The starting design is a 63-residue minibinder that lays its third helix along a largely hydrophobic face of its target, a retrotransposon gag domain-containing protein from Austropuccinia psidii MF-1, possibly a single domain of it.

Target: MEFIRGIDMIKEDFQLPDRLVTARFNTLFTGSPHRWYMKLRQAHGHQRWTWWKTQIINKWANDARRFKVETAFESSKFNADKDKALPWFCQQKDRLTALYPDMSELMIHRKIL

Starting binder: MTEKERLLRATIRVMRKRGFPESVIEKVRKAFRESKNAAELYVAIADILIRYIAEATGPDLSN

Here is the predicted structure of the unmutated complex.
């Protein structure tokens, strides 16, 4: 959220119009953020800063959700004293499917077992 | 004093008030020397400010 707050601050303090702010996004984002930006830019065209604020907030929430699922998957170890095999396996499979909808059944089983 | 010079002085004053590092302020001074007019300078200032915010806050949307 500090990014959004910082951009809002400089827009107000220096009276920057939306087009000067949003025009910089193409070169501002790198790596995965840049791919995310290009996907949205291609699909939705030119958009105002308020629209982009919403998209950034939604991406952050989705990335936080994915991180929680990834952490739960990686930290869960089968414990014969506490876990039943089928329910534990199905939970791990549900986590992988949520993270990677296109992952094959074979790869899912390899990742868990 | 030119319009370009007025823009430079006003920009630096606000940047110092908000605590921008002197290294970023120097980028604005360089943009002043390299720009042809106030309009070109204003665009360069916007770029400098936005890039600084991105670098300082980490626009990595995975946080």
């Amino acid at each position: 959220m500090e990014f959004i707050r910082g951009i809002d601050m400089i827009k107000e303090d220096f009276q920057l119009p939306d087009r000067l702010v949003t025009a910089r996004f193409n070169t501002l984002f790198t790596g995965s953020p840049h791919r995310w930006y290009m996907k949205l830019r291609q699909a939705h065209g030119h958009q105002r800063w308020t629209w982009w604020k919403t998209q950034i907030i939604n991406k952050w929430a989705n990335d936080a959700r994915r991180f929680k699922v990834e952490t739960a998957f990686e930290s869960s170890k089968f414990n014969a004293d506490k876990d039943k095999a089928l329910p534990w396996f199905c939970q791990q499979k549900d986590r992988l499917t949520a993270l990677y909808p296109d992952m094959s059944e074979l790869m899912i089983h390899r990742k868990i077992l | 004093m030119t319009e370009k010079e007025r823009l430079l002085r006003a920009t630096i004053r606000v940047m110092r008030k908000r605590g921008f590092p002197e290294s970023v302020i120097e980028k604005v001074r360089k943009a002043f020397r390299e720009s042809k007019n106030a309009a070109e300078l204003y665009v360069a200032i916007a770029d400098i400010l936005i890039r600084y915010i991105a670098e300082a806050t980490g626009p990595d949307l995975s946080n």

The third helix runs from target Leu16 and Leu20 past Ile7 to Phe3, while the first helix covers target Phe14. Binder Arg18 and Asp47 form salt bridges with target Asp13 and Arg24, respectively. All structures and outcomes here are computed, so they are plausible estimates rather than measurements. Each candidate mutates the baseline, the best design so far.

## Candidate 1

What's the verdict on phenylalanine 20 to glutamine, leucine 49 to glutamate, isoleucine 50 to leucine and leucine 61 to lysine? Strongly unfavourable, with much weaker predicted binding and no reliable pose. In the baseline, binder Leu49 rests against target Ile10 and Phe14. A charge on that greasy surface is probably costly, though any of the four mutations could contribute.

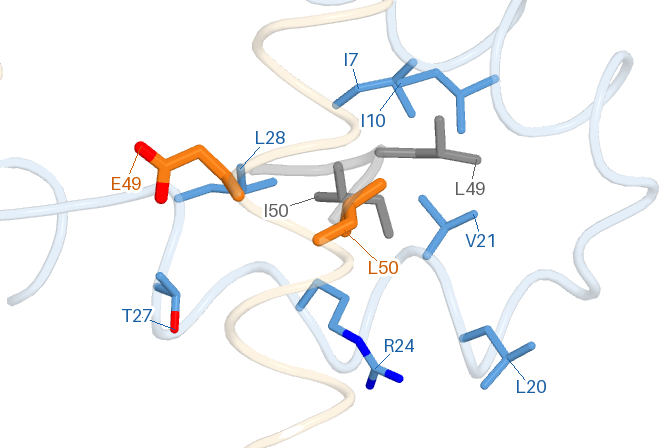
Isoleucine 50 to leucine and leucine 49 to glutamate near target Ile7, Ile10 and Leu28, with old side chains gray, new ones orange and target residues blue. These views use one predicted model apiece and draw its polar contacts as dashes; the text goes by what most predictions agree on, which may be fewer bonds.

## Candidate 2

Assuming the asparagine 63 to valine variant were built, would it beat the baseline? Probably not; they are predicted to be even. The binder's last residue has no lasting contact as asparagine and only grazes target Asp63 as valine.

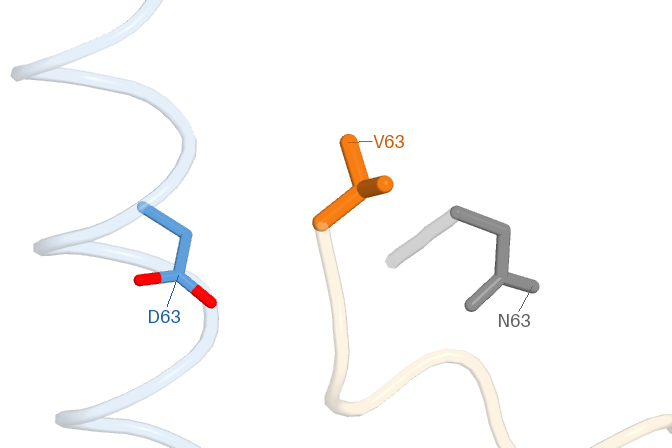
Asparagine 63 to valine near target Asp63, with the old binder overlaid on the new pose.

## Candidate 3

If arginine 51 to glutamine were introduced, would binding suffer? No, it is expected to hold steady. The arginine's hydrogen bond to target Thr27 disappears and glutamine merely brushes target Leu28, so that bond seems dispensable.

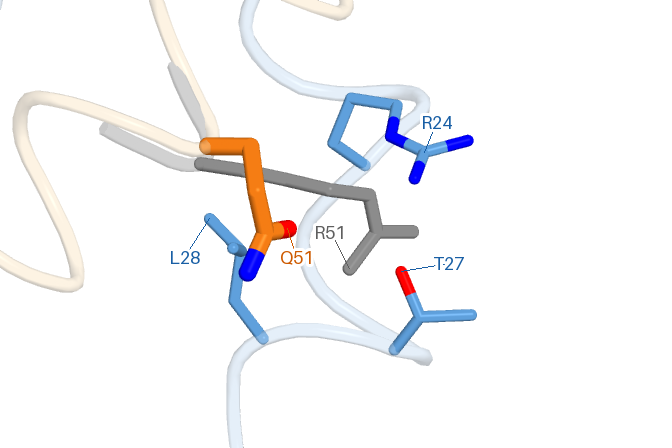
Arginine 51 to glutamine beside target Arg24, Thr27 and Leu28.

## Candidate 4

If the baseline acquires tyrosine 42 to phenylalanine, aspartate 47 to glycine, alanine 54 to valine and leucine 61 to serine, which way does binding move? Downward, the prediction says. Binder Phe42 lacks the hydroxyl that bonded to the backbone of target Phe14 and Gln15, and Gly47 gives up the salt bridge to target Arg24. Binder Val54 adds contact with target Phe3, while Ser61 makes no stable contact. No single cause is isolated.

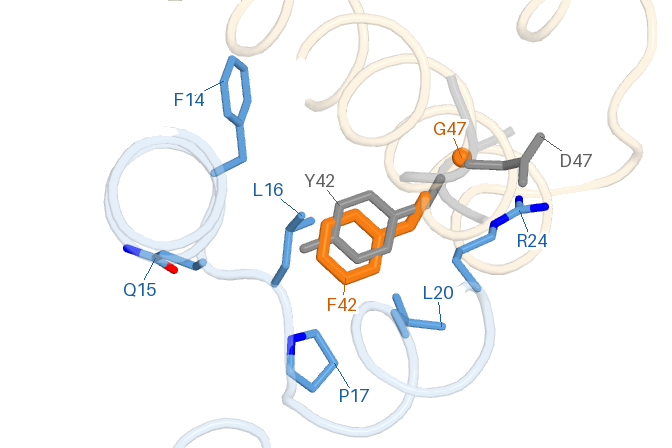
Tyrosine 42 to phenylalanine and aspartate 47 to glycine near target Gln15, Leu20 and Arg24.

## Candidate 5

Were the binder to carry arginine 51 to lysine, how would it fare? Likely on par with the baseline in predicted binding. Lysine keeps the charge but, like glutamine, drops the bond to target Thr27 and only skims target Leu28.

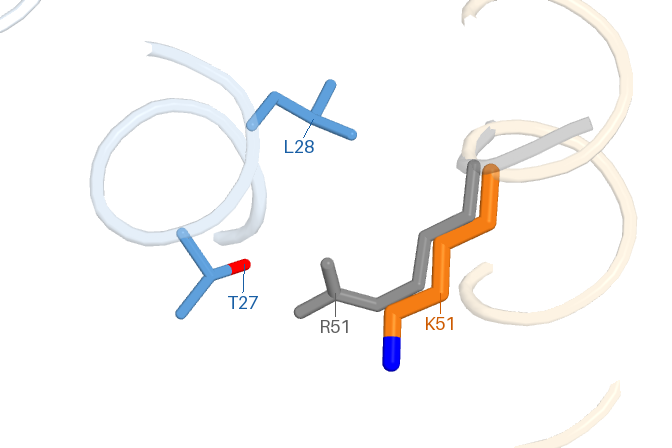
Arginine 51 to lysine beside target Thr27 and Leu28.

## Candidate 6

What's the verdict on threonine 11 to valine? Neutral, with predicted binding unchanged. These similarly shaped side chains both lean on target Phe14 from the first helix, so the hydroxyl appears to matter little.

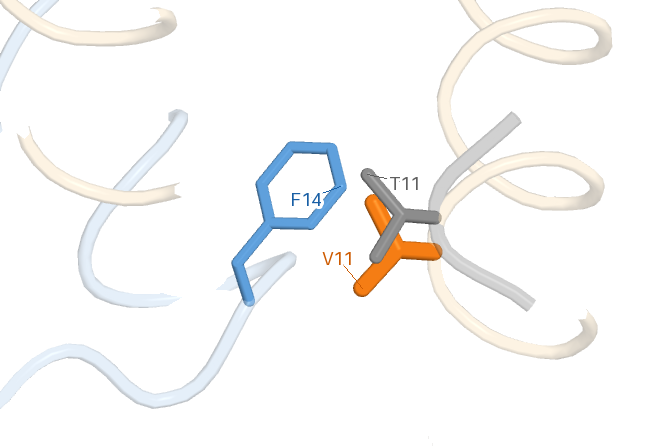
Threonine 11 to valine beside target Phe14.

## Candidate 7

Would a variant with tyrosine 42 to serine, proline 59 to tyrosine and leucine 61 to lysine beat the baseline? Probably not; the model has them level. Binder Ser42 loses the tyrosine's hydrogen bonds and most of its packing, while Tyr59 reaches beyond target Phe3 to Phe29 and Trp60. Binder Lys61 finds no regular partner. Gains and losses may cancel.

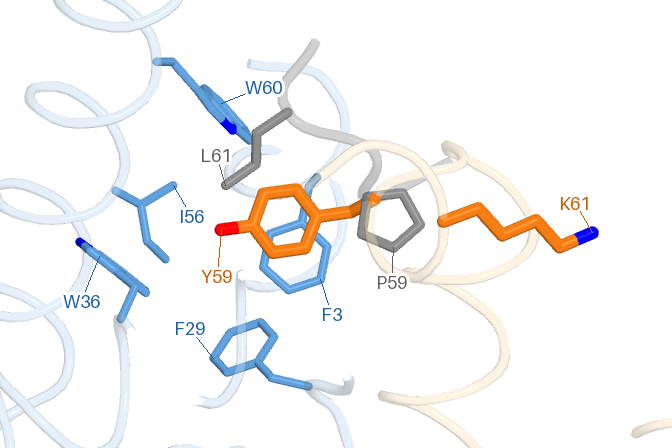
Leucine 61 to lysine and proline 59 to tyrosine near target Phe3, Phe29 and Trp60, with the old binder overlaid on the new pose.

## Candidate 8

If proline 59 to threonine were introduced, would binding suffer? No, it is predicted to improve, and this becomes the baseline. Both loop residues touch target Phe3, and small shifts elsewhere go both ways, so the contacts don't explain the gain. Removing proline's rigid ring may help the tail settle.

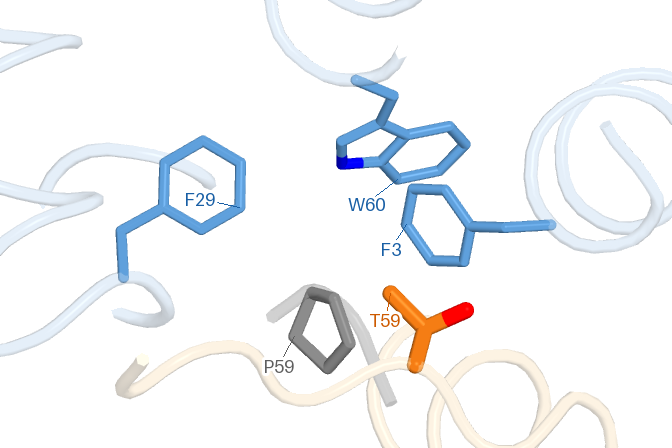
Proline 59 to threonine near target Phe3, Phe29 and Trp60.

## Candidate 9

If the baseline acquires tyrosine 42 to glutamine, isoleucine 53 to valine and serine 62 to phenylalanine, which way does binding move? Probably nowhere; the prediction stays flat. Binder Gln42 loses the backbone hydrogen bonds but still meets target Pro17 and Leu20. Binder Val53 keeps the isoleucine's contacts with target Phe3, Gly6, Ile7 and Ile10, and Phe62 never settles against the target.

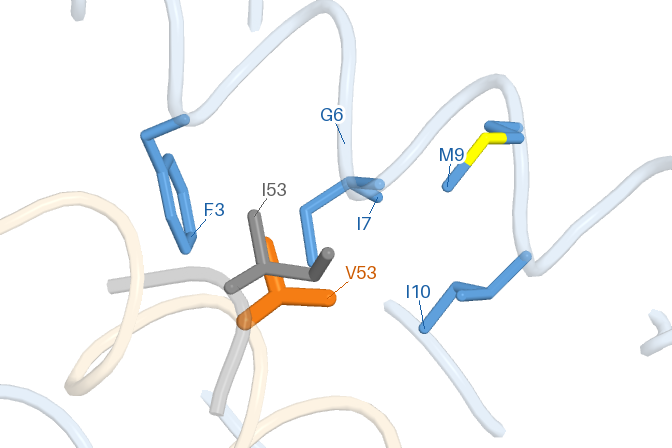
Isoleucine 53 to valine among target Phe3, Gly6, Ile7 and Ile10.

## Candidate 10

Were the binder to carry valine 14 to glutamate, alanine 46 to valine and isoleucine 53 to valine, how would it fare? Likely better in predicted binding, and all three mutations carry forward. Where alanine reached only target Leu20, Val46 also meets Leu16, Val21 and Arg24, plausibly filling spare room. Binder Val53 keeps its partners, and Glu14 still lies against target Asp13 and Phe14 despite sharing the aspartate's charge. The credit belongs to the group.

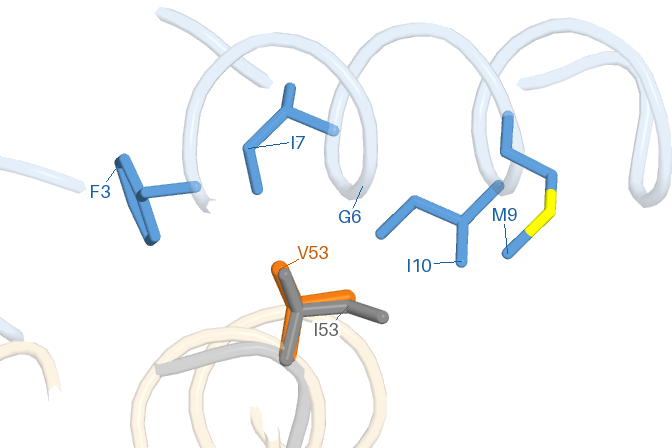
Isoleucine 53 to valine beside target Phe3, Gly6, Ile7 and Ile10.

## Candidate 11

What's the verdict on leucine 61 to phenylalanine? Neutral; computed binding is unchanged. By now binder Leu61 sits against target Phe3 and Phe29, with a backbone hydrogen bond to Thr30. Phenylalanine keeps these and adds target Leu28 and Trp60, yet the extra contact brings no clear benefit.

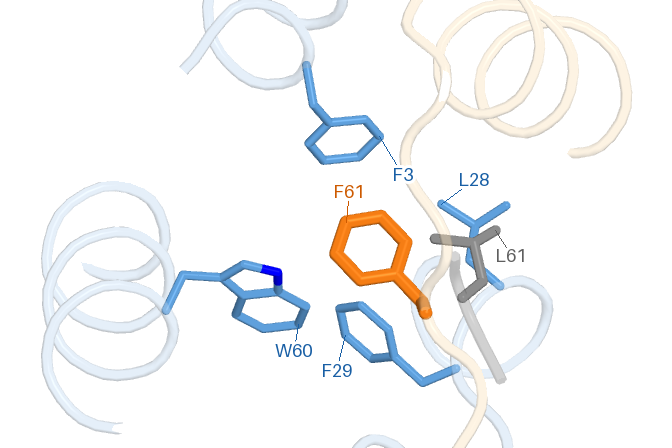
Leucine 61 to phenylalanine among target Phe3, Leu28, Phe29 and Trp60.

## Candidate 12

Would a variant with tyrosine 42 to phenylalanine, aspartate 47 to leucine and leucine 49 to valine beat the baseline? Probably not; it is predicted to fall far short, with no dependable pose. Binder Leu47 cannot form the salt bridge to target Arg24, and the shorter Val49 may cover target Phe14 and Leu16 poorly. Binder position 42 has tolerated larger changes, making it a weaker suspect.

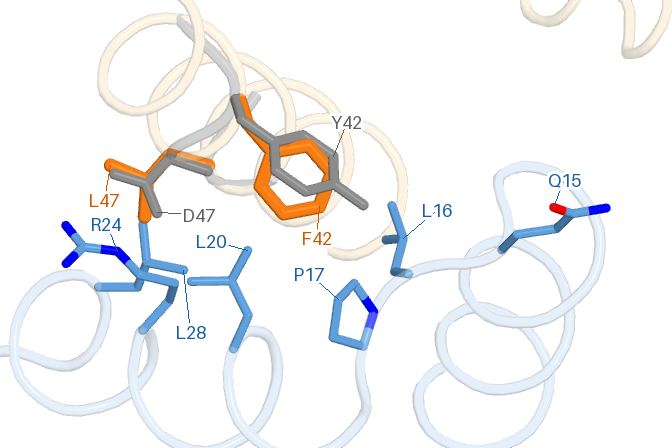
Tyrosine 42 to phenylalanine and aspartate 47 to leucine near target Pro17, Leu20 and Arg24, with the variant overlaid on the earlier pose.

## Candidate 13

If methionine 15 to glutamine, leucine 49 to glutamate and leucine 61 to phenylalanine were introduced, would binding suffer? Yes, predicted binding falls sharply. Binder Glu49 loses target Leu16, and both it and Gln15 put polar groups against target Phe14. Since binder Phe61 is neutral alone, lost hydrophobic cover there is the likely cause.

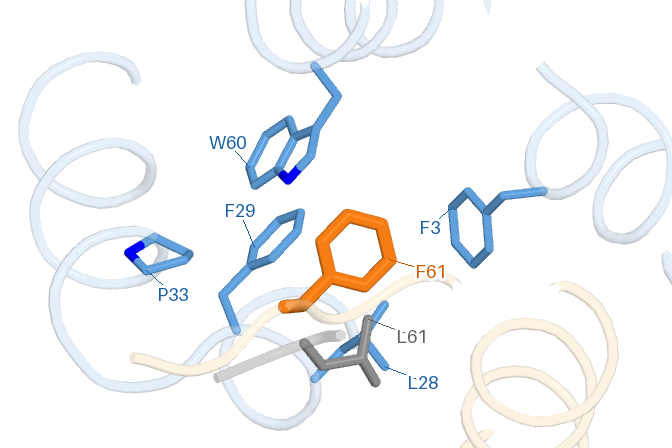
Leucine 61 to phenylalanine near target Phe3, Phe29, Pro33 and Trp60.

## Candidate 14

If the baseline acquires threonine 11 to phenylalanine, phenylalanine 20 to histidine, threonine 59 to asparagine and leucine 61 to phenylalanine, which way does binding move? Downward, according to the model. Binder Phe11 and His20 both contact target Phe14, and Phe61 sits as it does alone. However, binder Asn59 nearly lets go of target Phe3, and Tyr42 loses target Pro17 and Leu20. Both ends of the interface may loosen.

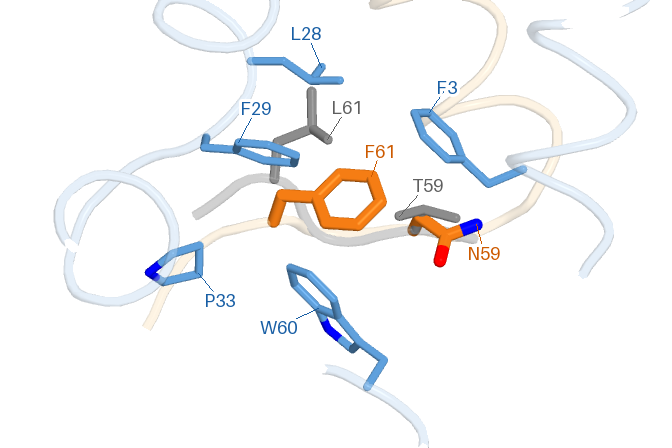
Leucine 61 to phenylalanine and threonine 59 to asparagine near target Phe3, Phe29 and Trp60.

## Candidate 15

Were the binder to carry tyrosine 42 to histidine, valine 43 to isoleucine, isoleucine 50 to glutamine and leucine 61 to tryptophan, how would it fare? Predicted binding is better, and all four join the baseline. Binder His42 and Ile43 keep their predecessors' contacts. Binder Gln50 gives up target Leu28 but retains Ile7 and Phe25, and hydrogen bonds to the backbone of target Val21. The broad Trp61 ring adds target Leu28, Pro33 and Trp60, and a second hydrogen bond forms with target Thr30. Either of these last two mutations could explain the gain, but neither is isolated.

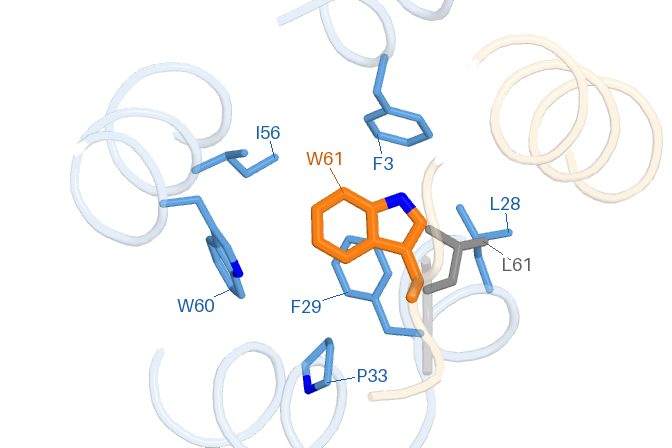
Leucine 61 to tryptophan among target Phe3, Leu28, Phe29, Pro33 and Trp60.

## Candidate 16

What's the verdict on alanine 54 to glutamine? Strongly unfavourable: predicted binding is far weaker, and no convincing pose emerges. The alanine sits against target Phe3, probably with too little room for a long, polar side chain.

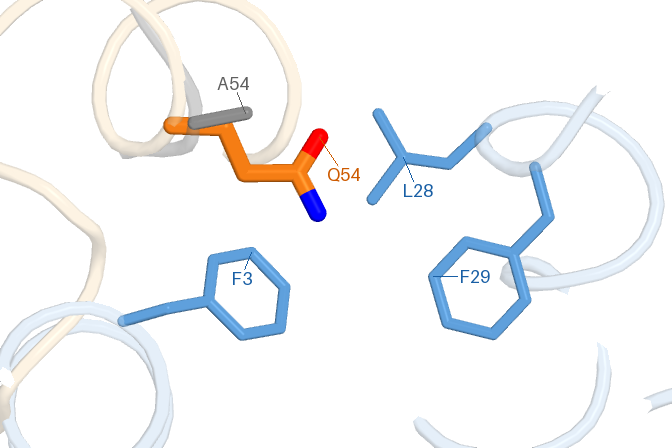
Alanine 54 to glutamine near target Phe3, Leu28 and Phe29, with the variant overlaid on the earlier pose.

## What the predictions favour

The best design is candidate 15, which includes the mutations of candidates 8 and 10. It has a confidently modelled interface and far better predicted binding than the start.

Final binder: MTEKERLLRATIREMRKRGFPESVIEKVRKAFRESKNAAELHIAIVDILQRYVAEATGTDWSN

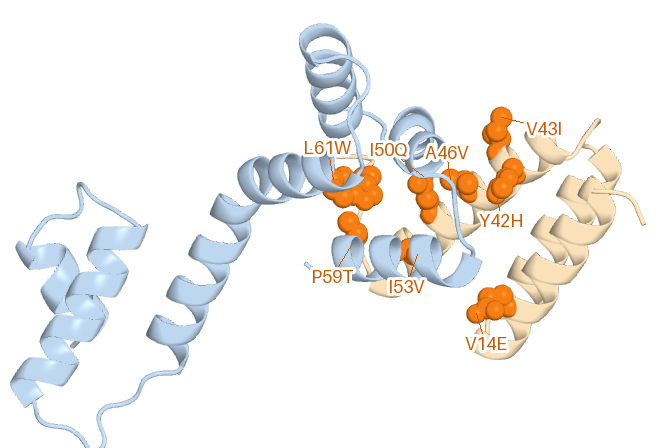
The final complex, with the target pale blue, the binder pale orange and side chains that differ from the start as orange spheres.

The predictions favour hydrophobic cover for target Phe14 and Leu16, from binder Met15, Phe20, Val46 and especially Leu49. Around target Phe3, they favour compact residues: binder Val53, Ala54 and Thr59. Binder Trp61 in the neighbouring aromatic patch and Gln50 bonded to the target backbone also suit the site, although their benefit, like that of Val46, appears only in combinations. Binder Asp47 and Arg18 supply opposite charges for target Arg24 and Asp13, while binder positions 42, 51 and 63 look tolerant.

The clearest thing to avoid is a long, polar residue at binder position 54. Charging or shortening Leu49 and removing Asp47 also look risky, since every candidate that does so has weaker predicted binding, though always alongside other mutations.